# Mutating a nanobody against a bacterial HIT domain-containing protein

The target, a bacterial HIT domain-containing protein: MAELPLDPRLAADCHLLGRLATTRLLLRNDQRLPWFLLVPATAAVEVCDLEPAAQQALWAQVNEVALLVRTLFPVDKLNVAAIGNVVRQLHLHVVGRRHDDYAWPGVVWGLPGAEAYPAAALARIRAAVAAHLGDRFVVAGL

The starting nanobody, numbered sequentially along its chain: QVQLQESGGGLVQPGGSLRLSCAASGTTIKNRIMGWYRQAPGKERELVASIGAYGLTNYAESVEGRFTISRDNVKNTLYLQMNSLKPEDTAMYYCRDSRSGSWGQGTQVTVSS

Predicted structure:
């Protein structure tokens, strides 16, 4: 079964955690914030170009990831967005924000910098994400 | 109502260790998002470490490898083990329950050089 490749910029900047159904779940490699991306398996570049059932399924997955973020990390506010000005491939951001985070109260899109996750920290996140999402989640590399 | 009480702060020389405690009442802390924050003079309060569901811990880069967050669900107490302390770790340390938004009163840590 052919699968659309991830845009090189997403592949370079993020860790692939696994999939919810056909939607890839990524973690931006920046430990300053819990910043997840959902990349549906589609050639469409806008949410409004998806069939209505696909839109509905995608938003259910966004909501699952939003709850995941609030369950695993301290969060004062969630930010959910589809931007795509640089990376055209359709992807949805789910970002856990805190009042003490580096950009509050501004938005994080367009700001420079990242602090990579140490390998041990990433491994703990992978395990927690898999445990939280359960059977619906297919872990990357399996 | 959630009440949090920190203890274990004090004066310590660089390279030393301290263990902070946060006793919680009014809720069980098991599986909740608990965190240690700190505020140095003239600075904003910042997250130092958190522990959440499934035992997921997160640390600020400045303390990774030196500090360890943990909890004892029997005693309903959150801990912060601070090793290899540096003068820049000097701050008031606060315990927080993210769900309720409750804060403790804080405990002072001073690392003098």
């Amino acid at each position: 079964m052919a699968e659309l490749p991830l845009d090189p910029r997403l592949a370079a900047d993020c860790h692939l955690l696994g999939r919810l159904a056909t939607t890839r779940l990524l973690l931006r490699n920046d430990q300053r914030l819990p910043w997840f991306l959902l990349v549906p398996a589609t050639a469409a570049v806008e949410v409004c170009d998806l069939e209505p059932a696909a839109q509905q399924a995608l938003w259910a997955q966004v909501n699952e990831v939003a709850l995941l973020v609030r369950t695993l990390f301290p969060v004062d506010k969630l930010n959910v967005a589809a931007i795509g000005n640089v990376v055209r491939q359709l992807h949805l951001h789910v970002v856990g924000r805190r009042h003490d985070d580096y950009a509050w109260p501004g938005v994080v899109w367009g700001l420079p910098g990242a602090e990579a996750y140490p390998a041990a920290a990433l491994a703990r996140i992978r395990a927690a994400v898999a445990a939280h999402l359960g059977d619906r989640f297919v872990v990357a590399g399996l | 109502q959630v009440q949090l009480q920190e203890s274990g702060g004090g004066l310590v020389q660089p390279g030393g260790s301290l263990r902070l405690s946060c006793a919680a009442s009014g809720t069980t802390i098991k599986n909740r998002i608990m965190g240690w924050y700190r505020q140095a003079p003239g600075k904003e309060r910042e997250l130092v470490a958190s522990i959440g569901a499934y035992g997921l811990t997160n640390y600020a880069e400045s303390v990774e490898g030196r500090f360890t967050i943990s909890r004892d669900n029997v005693k309903n107490t959150l801990y912060l083990q601070m090793n290899s302390l540096k003068p820049e770790d000097t701050a008031m340390y606060y315990c927080r329950d993210s769900r309720s938004g409750s804060w403790g009163q804080g405990t002072q840590v001073t690392v003098s050089s």

Every structure and binding outcome here comes from a computational prediction, and none was measured in an experiment.

## Step 1: Ile33Tyr/Tyr54Asn

Ile33Tyr/Tyr54Asn was predicted to impair binding severely. In the parent, Ile33 of CDR1 lay against the target's Thr71, Leu72, Phe73 and Pro74, while Tyr54 of CDR2 covered Leu72, Ala131 and His132. The variant could not be placed reliably on the target. Crowding at 33 or the loss of an aromatic ring at 54 could have been responsible, and the starting design remained the parent.

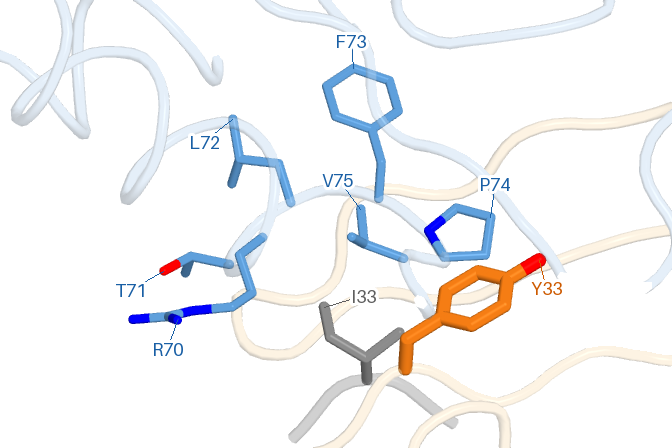
Ile33Tyr beside target residues Arg70 to Val75, with the old side chain in gray, the new one in orange and the target's residues in blue. These views use one predicted model apiece and draw its polar contacts as dashes; the text counts only contacts that most of the models share.

## Step 2: Leu56Asp

Leu56Asp came out far behind in the prediction. The parent's Leu56, in CDR2, nestled among the target's Leu72, Phe73, Arg124, Ile125 and Ala128, and with aspartate no dependable binding mode emerged. Burying a charge in this mostly hydrophobic patch probably cost more than the nearby arginine could repay.

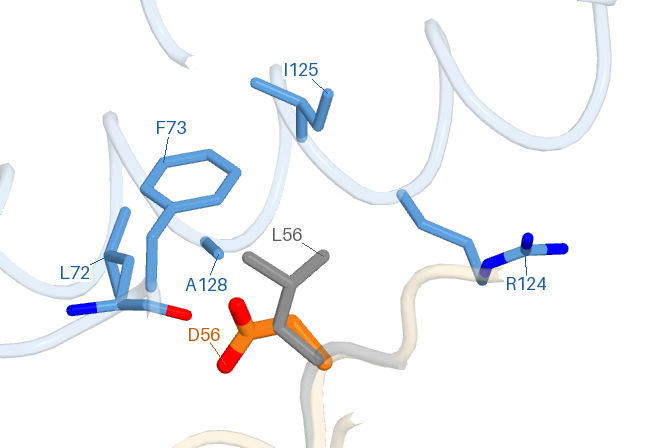
Leu56Asp laid onto the parent's pose, among the target's Leu72, Phe73, Arg124, Ile125 and Ala128.

## Step 3: Gly52Phe/Thr57Glu

This CDR2 pair, Gly52Phe/Thr57Glu, was computed to be highly unfavorable. Gly52 had only grazed the target's Leu72, and Thr57 had hydrogen-bonded to its Arg124. The variant's position was too uncertain to read contacts from. A phenyl ring may not fit where glycine sat so near the target, though this step could not separate the two mutations.

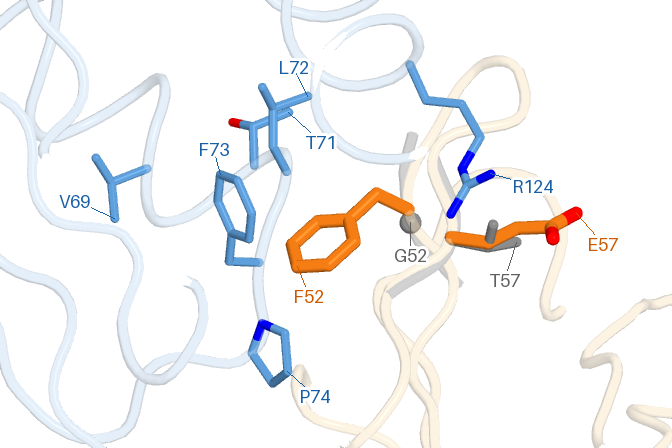
Gly52Phe/Thr57Glu overlaid on the parent's pose, near the target's Val69, Thr71 to Pro74 and Arg124.

## Step 4: Ser50Thr/Asn58Tyr

Ser50Thr/Asn58Tyr ranked much worse than the parent. In CDR2, Ser50 had rested on the target's Pro74 and Asn58 on the adjacent Phe73. Both replacements added bulk against this loop, and the model could no longer settle on a complex. Either might have been too large.

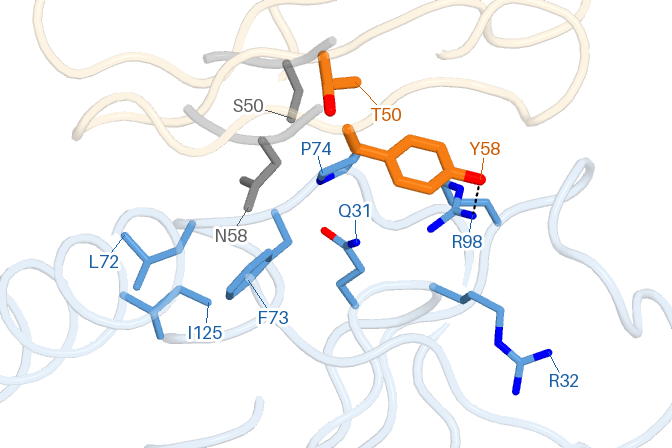
Ser50Thr/Asn58Tyr with target residues including Leu72, Phe73, Pro74 and Ile125.

## Step 5: Ser98Lys

Ser98Lys, in CDR3, was predicted to diminish binding sharply. The serine had made only glancing contact with the target's Pro74, yet lysine left the nanobody without a convincing placement. So slight a contact explained little, although a long, charged side chain may have been hard to accommodate there.

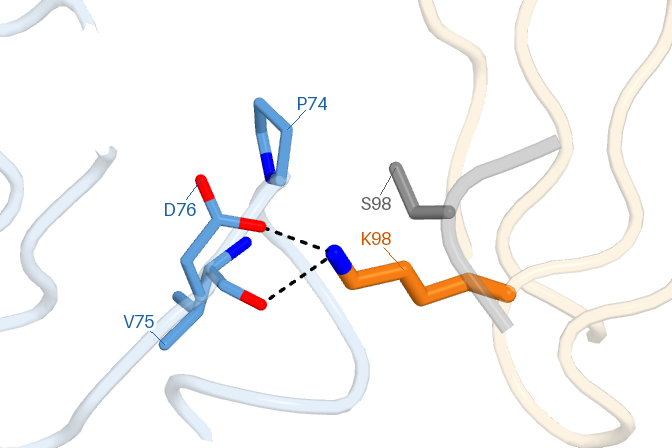
Ser98Lys near the target's Pro74, Val75 and Asp76.

## Step 6: Leu56Ile

Leu56Ile also came out far behind in the prediction, with no trustworthy complex. Isoleucine matches leucine in size and is similarly hydrophobic, but it branches closer to the backbone. Together with the aspartate result, this suggested that the target's pocket between Leu72, Phe73 and the helix bearing Ile125 needed leucine's shape as well as its greasiness.

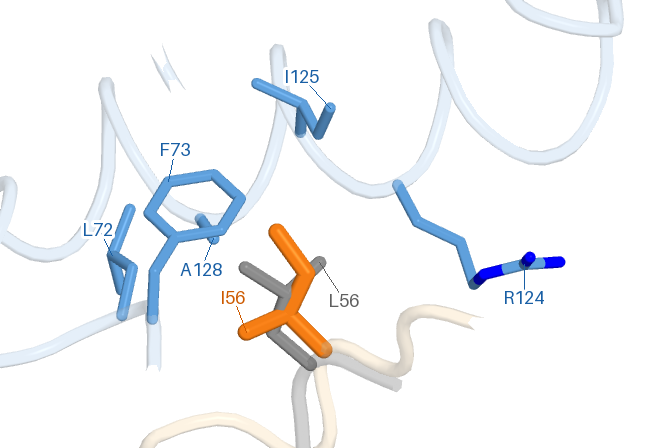
Leu56Ile with the target's Leu72, Phe73, Arg124, Ile125 and Ala128.

## Step 7: Ser98Gly

Ser98Gly was predicted to improve binding and became the new parent. Glycine made no consistent contact where serine had brushed the target's Pro74. Elsewhere, the nanobody's framework residue Leu47 picked up Pro74, while its Ile33 let go of Thr71 and Leu72. Removing the side chain may have let the nanobody settle slightly differently, which would also fit the poor showing of lysine.

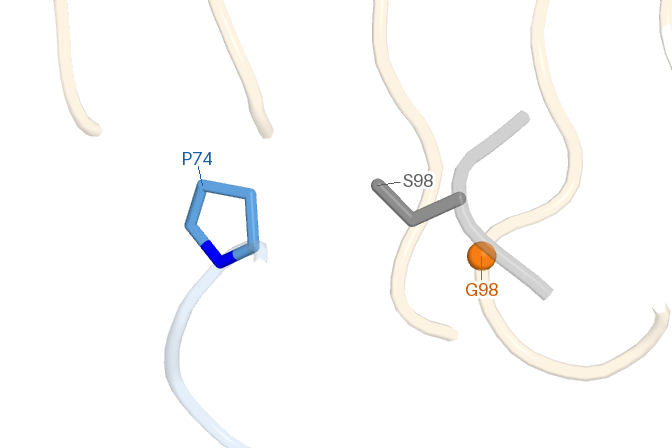
Ser98Gly beside the target's Pro74.

## Step 8: Ile33Val/Ala53Gly

Trimming two side chains with Ile33Val/Ala53Gly came out ahead in the prediction, and both mutations were carried forward. Val33 kept isoleucine's contacts with the target's Phe73 and Pro74. In CDR2, Gly53 kept alanine's backbone-to-backbone hydrogen bond with the target's Thr71. The unchanged contacts did not explain the gain or reveal which mutation supplied it.

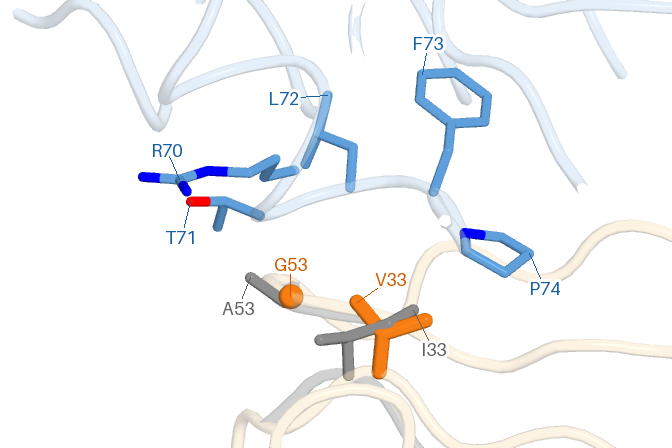
Ile33Val/Ala53Gly along the target's Arg70 to Pro74.

## Step 9: Asn58Leu

Asn58Leu was predicted to boost binding and joined the parent. Asparagine had touched the target's Phe73, and leucine held that contact while also reaching Ile125. Replacing a polar amide with a hydrocarbon of similar size probably suited these nonpolar neighbors, extending the hydrophobic surface around the nanobody's Leu56 without the bulk of the tyrosine in step 4.

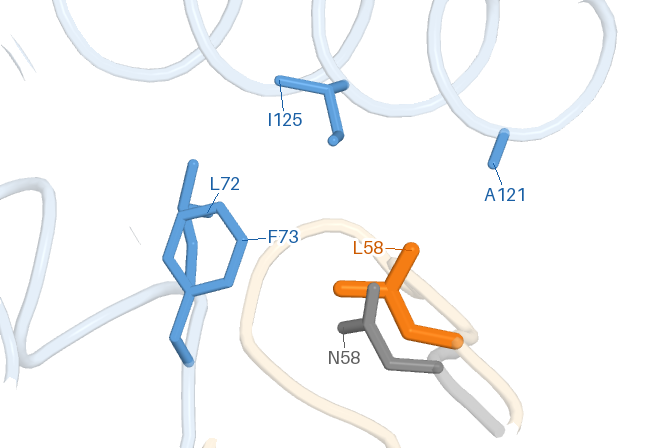
Asn58Leu with the target's Leu72, Phe73, Ala121 and Ile125.

## Step 10: Val33Leu/Gly52Ser

Val33Leu/Gly52Ser ranked far worse and was dropped. Leu33 added the target's Thr71 and Leu72 to valine's contacts, Ser52 pressed on Leu72 where glycine had only skimmed it and Thr71, and the nanobody's Leu58 gained Pro74.

However, Gly53 lost its backbone hydrogen bond to the target's Thr71, Leu56 lost the target's Ala128, and framework Tyr37 lost the target's Asp100. Extra bulk at one or both positions seemed to have nudged the nanobody out of its seat, so new contacts came at the expense of established ones.

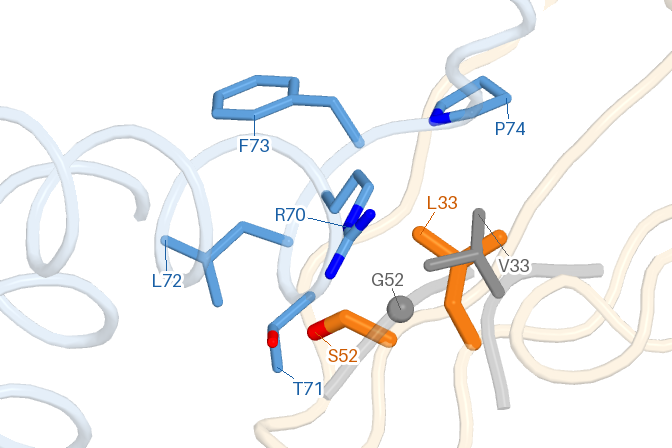
Val33Leu/Gly52Ser against the target's Arg70 to Pro74.

## Step 11: Gly53Asp/Leu56Val

Gly53Asp/Leu56Val was computed to be strongly unfavorable, and no reliable arrangement was found. The parent's Gly53 had bonded to the backbone of the target's Thr71, and Leu56 had filled the hydrophobic pocket. Valine is shorter than leucine and branches like isoleucine, making it a plausible culprit, but the new charge at 53 may also have contributed.

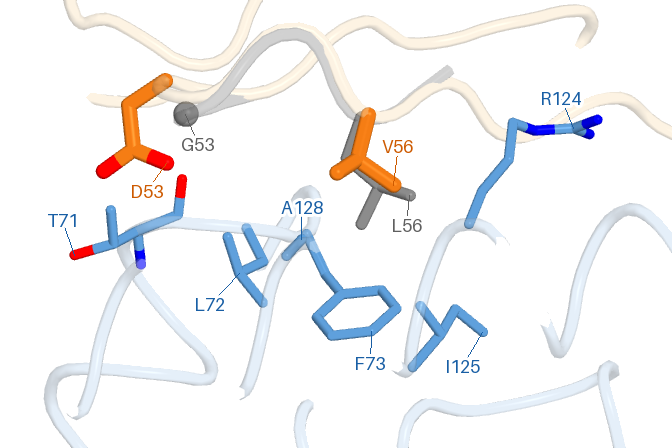
Gly53Asp/Leu56Val laid onto the parent's pose, near the target's Thr71 to Phe73, Arg124, Ile125 and Ala128.

## Step 12: Val33Asp/Gly53Tyr

The prediction put Val33Asp/Gly53Tyr far behind the parent, with the docking left uncertain. Aspartate brought a charge to where valine had met the target's nonpolar Phe73 and Pro74. Tyrosine added a large ring right at the backbone hydrogen bond to the target's Thr71. Either could have disrupted the fit.

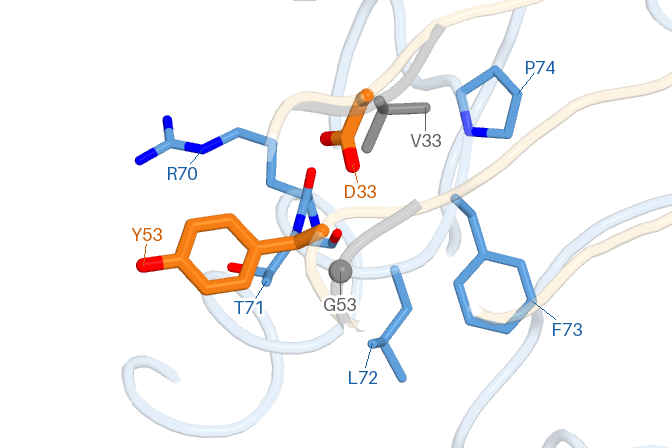
Val33Asp/Gly53Tyr superimposed on the parent's pose, beside the target's Arg70 to Pro74.

## Step 13: Gly53His/Thr57Arg

Gly53His/Thr57Arg was predicted to impair binding. His53 preserved the backbone bond to the target's Thr71 and also leaned on that residue, while Arg57 retained threonine's backbone bond to the target's Arg124. The nanobody's Tyr54, though, lost a contact with Ala128. The histidine may have shifted the loop, or the arginine may have been repelled by Arg124. Neither was kept.

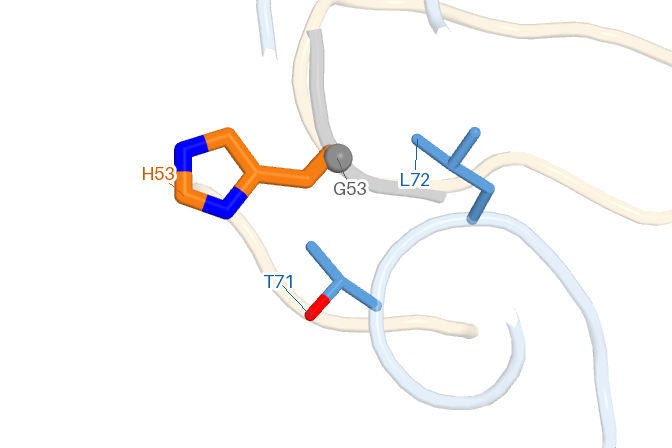
Gly53His next to the target's Thr71 and Leu72.

## Step 14: Gly55Asp/Arg99Lys

Gly55Asp/Arg99Lys was computed to be favorable, and this variant became the parent. Neither position 55 in CDR2 nor position 99 in CDR3 touched the target consistently, before or after. The contacts therefore offered no explanation, and any effect through loop shape or overall charge remained a guess.

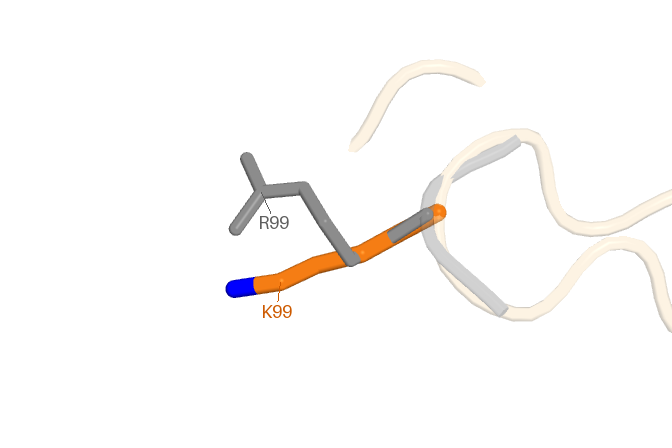
Arg99Lys, with no target residue close enough to be drawn.

## Step 15: Gly53Ala

Restoring alanine with Gly53Ala left predicted binding about the same, so the parent kept glycine. The backbone bond to the target's Thr71 persisted, and the methyl group added a contact with that residue to no evident benefit. This hinted that Ile33Val had supplied the gain in step 8, although other positions had changed since.

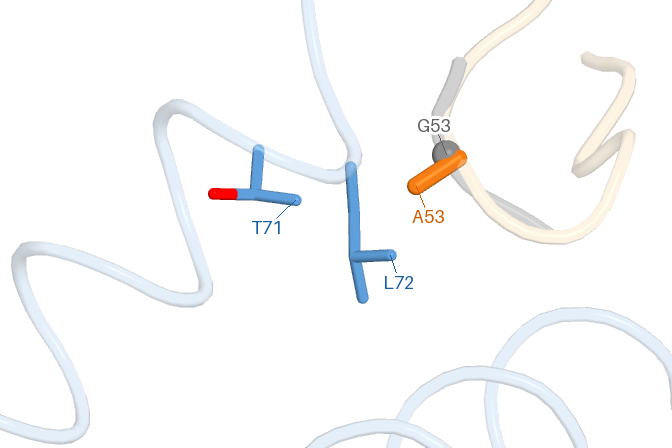
Gly53Ala beside the target's Thr71 and Leu72.

## Step 16: Ser50Leu/Gly53His

Ser50Leu/Gly53His was predicted to diminish binding greatly. Ser50 had sat against the target's Pro74 and Gly53 had bonded to its Thr71, but the variant had no well-defined placement. Since His53 had been compatible with a defined complex in step 13, suspicion fell more on Leu50, which may have overfilled the space beside the proline.

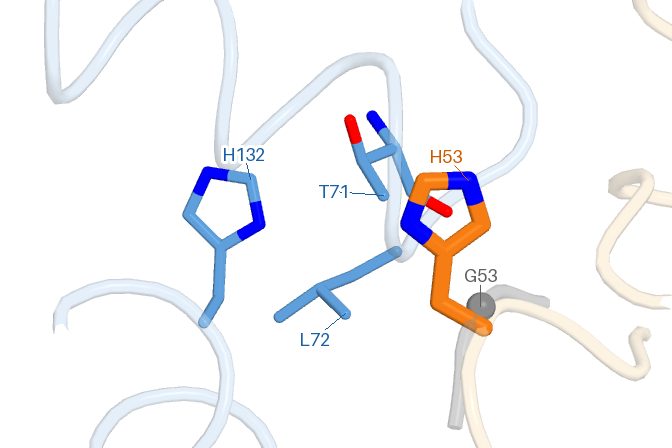
Gly53His laid onto the parent's pose, near the target's Thr71, Leu72 and His132.

## Step 17: Ser50Met

On its own, Ser50Met ranked far worse, and the model again could not position the nanobody with confidence. Even a flexible hydrophobic chain could not stand in for serine against the target's Pro74. Along with the variants carrying threonine and leucine here, this pointed to a tight limit on size.

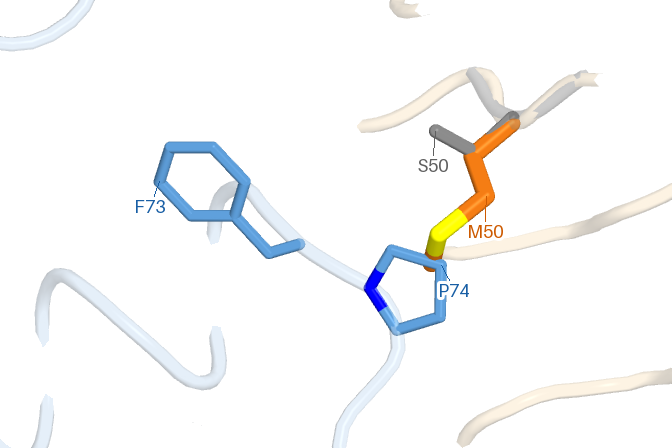
Ser50Met overlaid on the parent's pose, by the target's Phe73 and Pro74.

## Step 18: Tyr54Phe/Thr57Glu

Tyr54Phe/Thr57Glu came out roughly level in the prediction, and the parent was retained. Phe54 stayed on the target's Ala131 and His132 but lost tyrosine's contact with Leu72. Glu57 kept the backbone bond to the target's Arg124 but lost threonine's additional hydrogen bond to it. Unless the effects offset each other, neither hydroxyl appeared essential. The tolerance of Glu57 also made Gly52Phe the likelier cause of the setback in step 3.

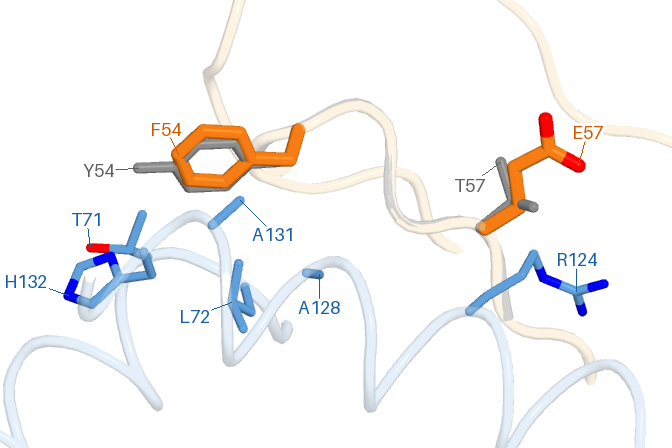
Tyr54Phe/Thr57Glu with the target's Thr71, Leu72, Arg124, Ala128, Ala131 and His132.

## The final design

The best design was the parent from step 14, carrying Ile33Val/Ala53Gly/Gly55Asp/Asn58Leu/Ser98Gly/Arg99Lys. It ranked far better than the start in predicted binding, and its interface was modelled with confidence.

Final sequence: QVQLQESGGGLVQPGGSLRLSCAASGTTIKNRVMGWYRQAPGKERELVASIGGYDLTLYAESVEGRFTISRDNVKNTLYLQMNSLKPEDTAMYYCRDGKSGSWGQGTQVTVSS

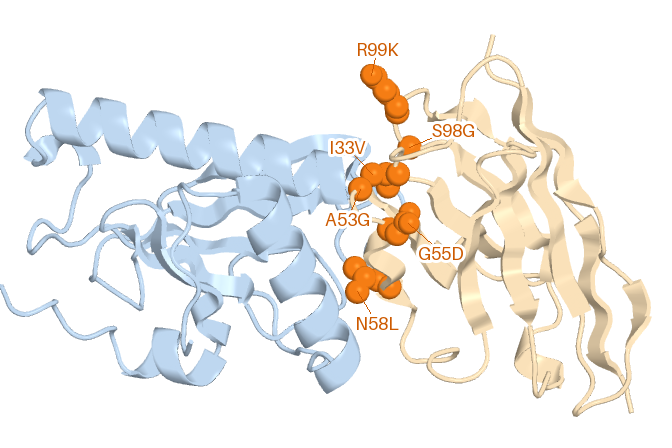
The whole final complex, with the target in pale blue, the nanobody in pale orange and side chains that differ from the start as orange spheres.

## What this target wants from a binder

The predictions favored a close fit, led by CDR2, against the target's Thr71 to Pro74 and the helix spanning Arg124 to His132. At the center they preferred leucine at nanobody position 56, with a second leucine at 58 bridging the target's Phe73 and Ile125. The better-ranked designs had an aromatic ring at 54 over the target's Ala131 and His132, and a compact valine at 33 against its Phe73 and Pro74.

Around that core, small residues fared best: serine at 50, glycine at 52 and 98, and glycine or alanine at 53. Backbone hydrogen bonds ran from 53 to the target's Thr71 and from 57 to its Arg124. The nanobody's Tyr37 and Leu47 met the target's Asp100, and its Arg96 formed a salt bridge with Asp76, but these positions were never varied. Nor was its Glu61, which remained near the target's like-charged Glu115.

The predictions argued most directly against aspartate or isoleucine at 56, methionine at 50 and lysine at 98. From paired mutations, and so less certainly, they also discouraged added bulk at 33, 52 and 53, and charge at 33. They favored matching the shape of the hydrophobic patch while leaving room for the backbone to approach closely.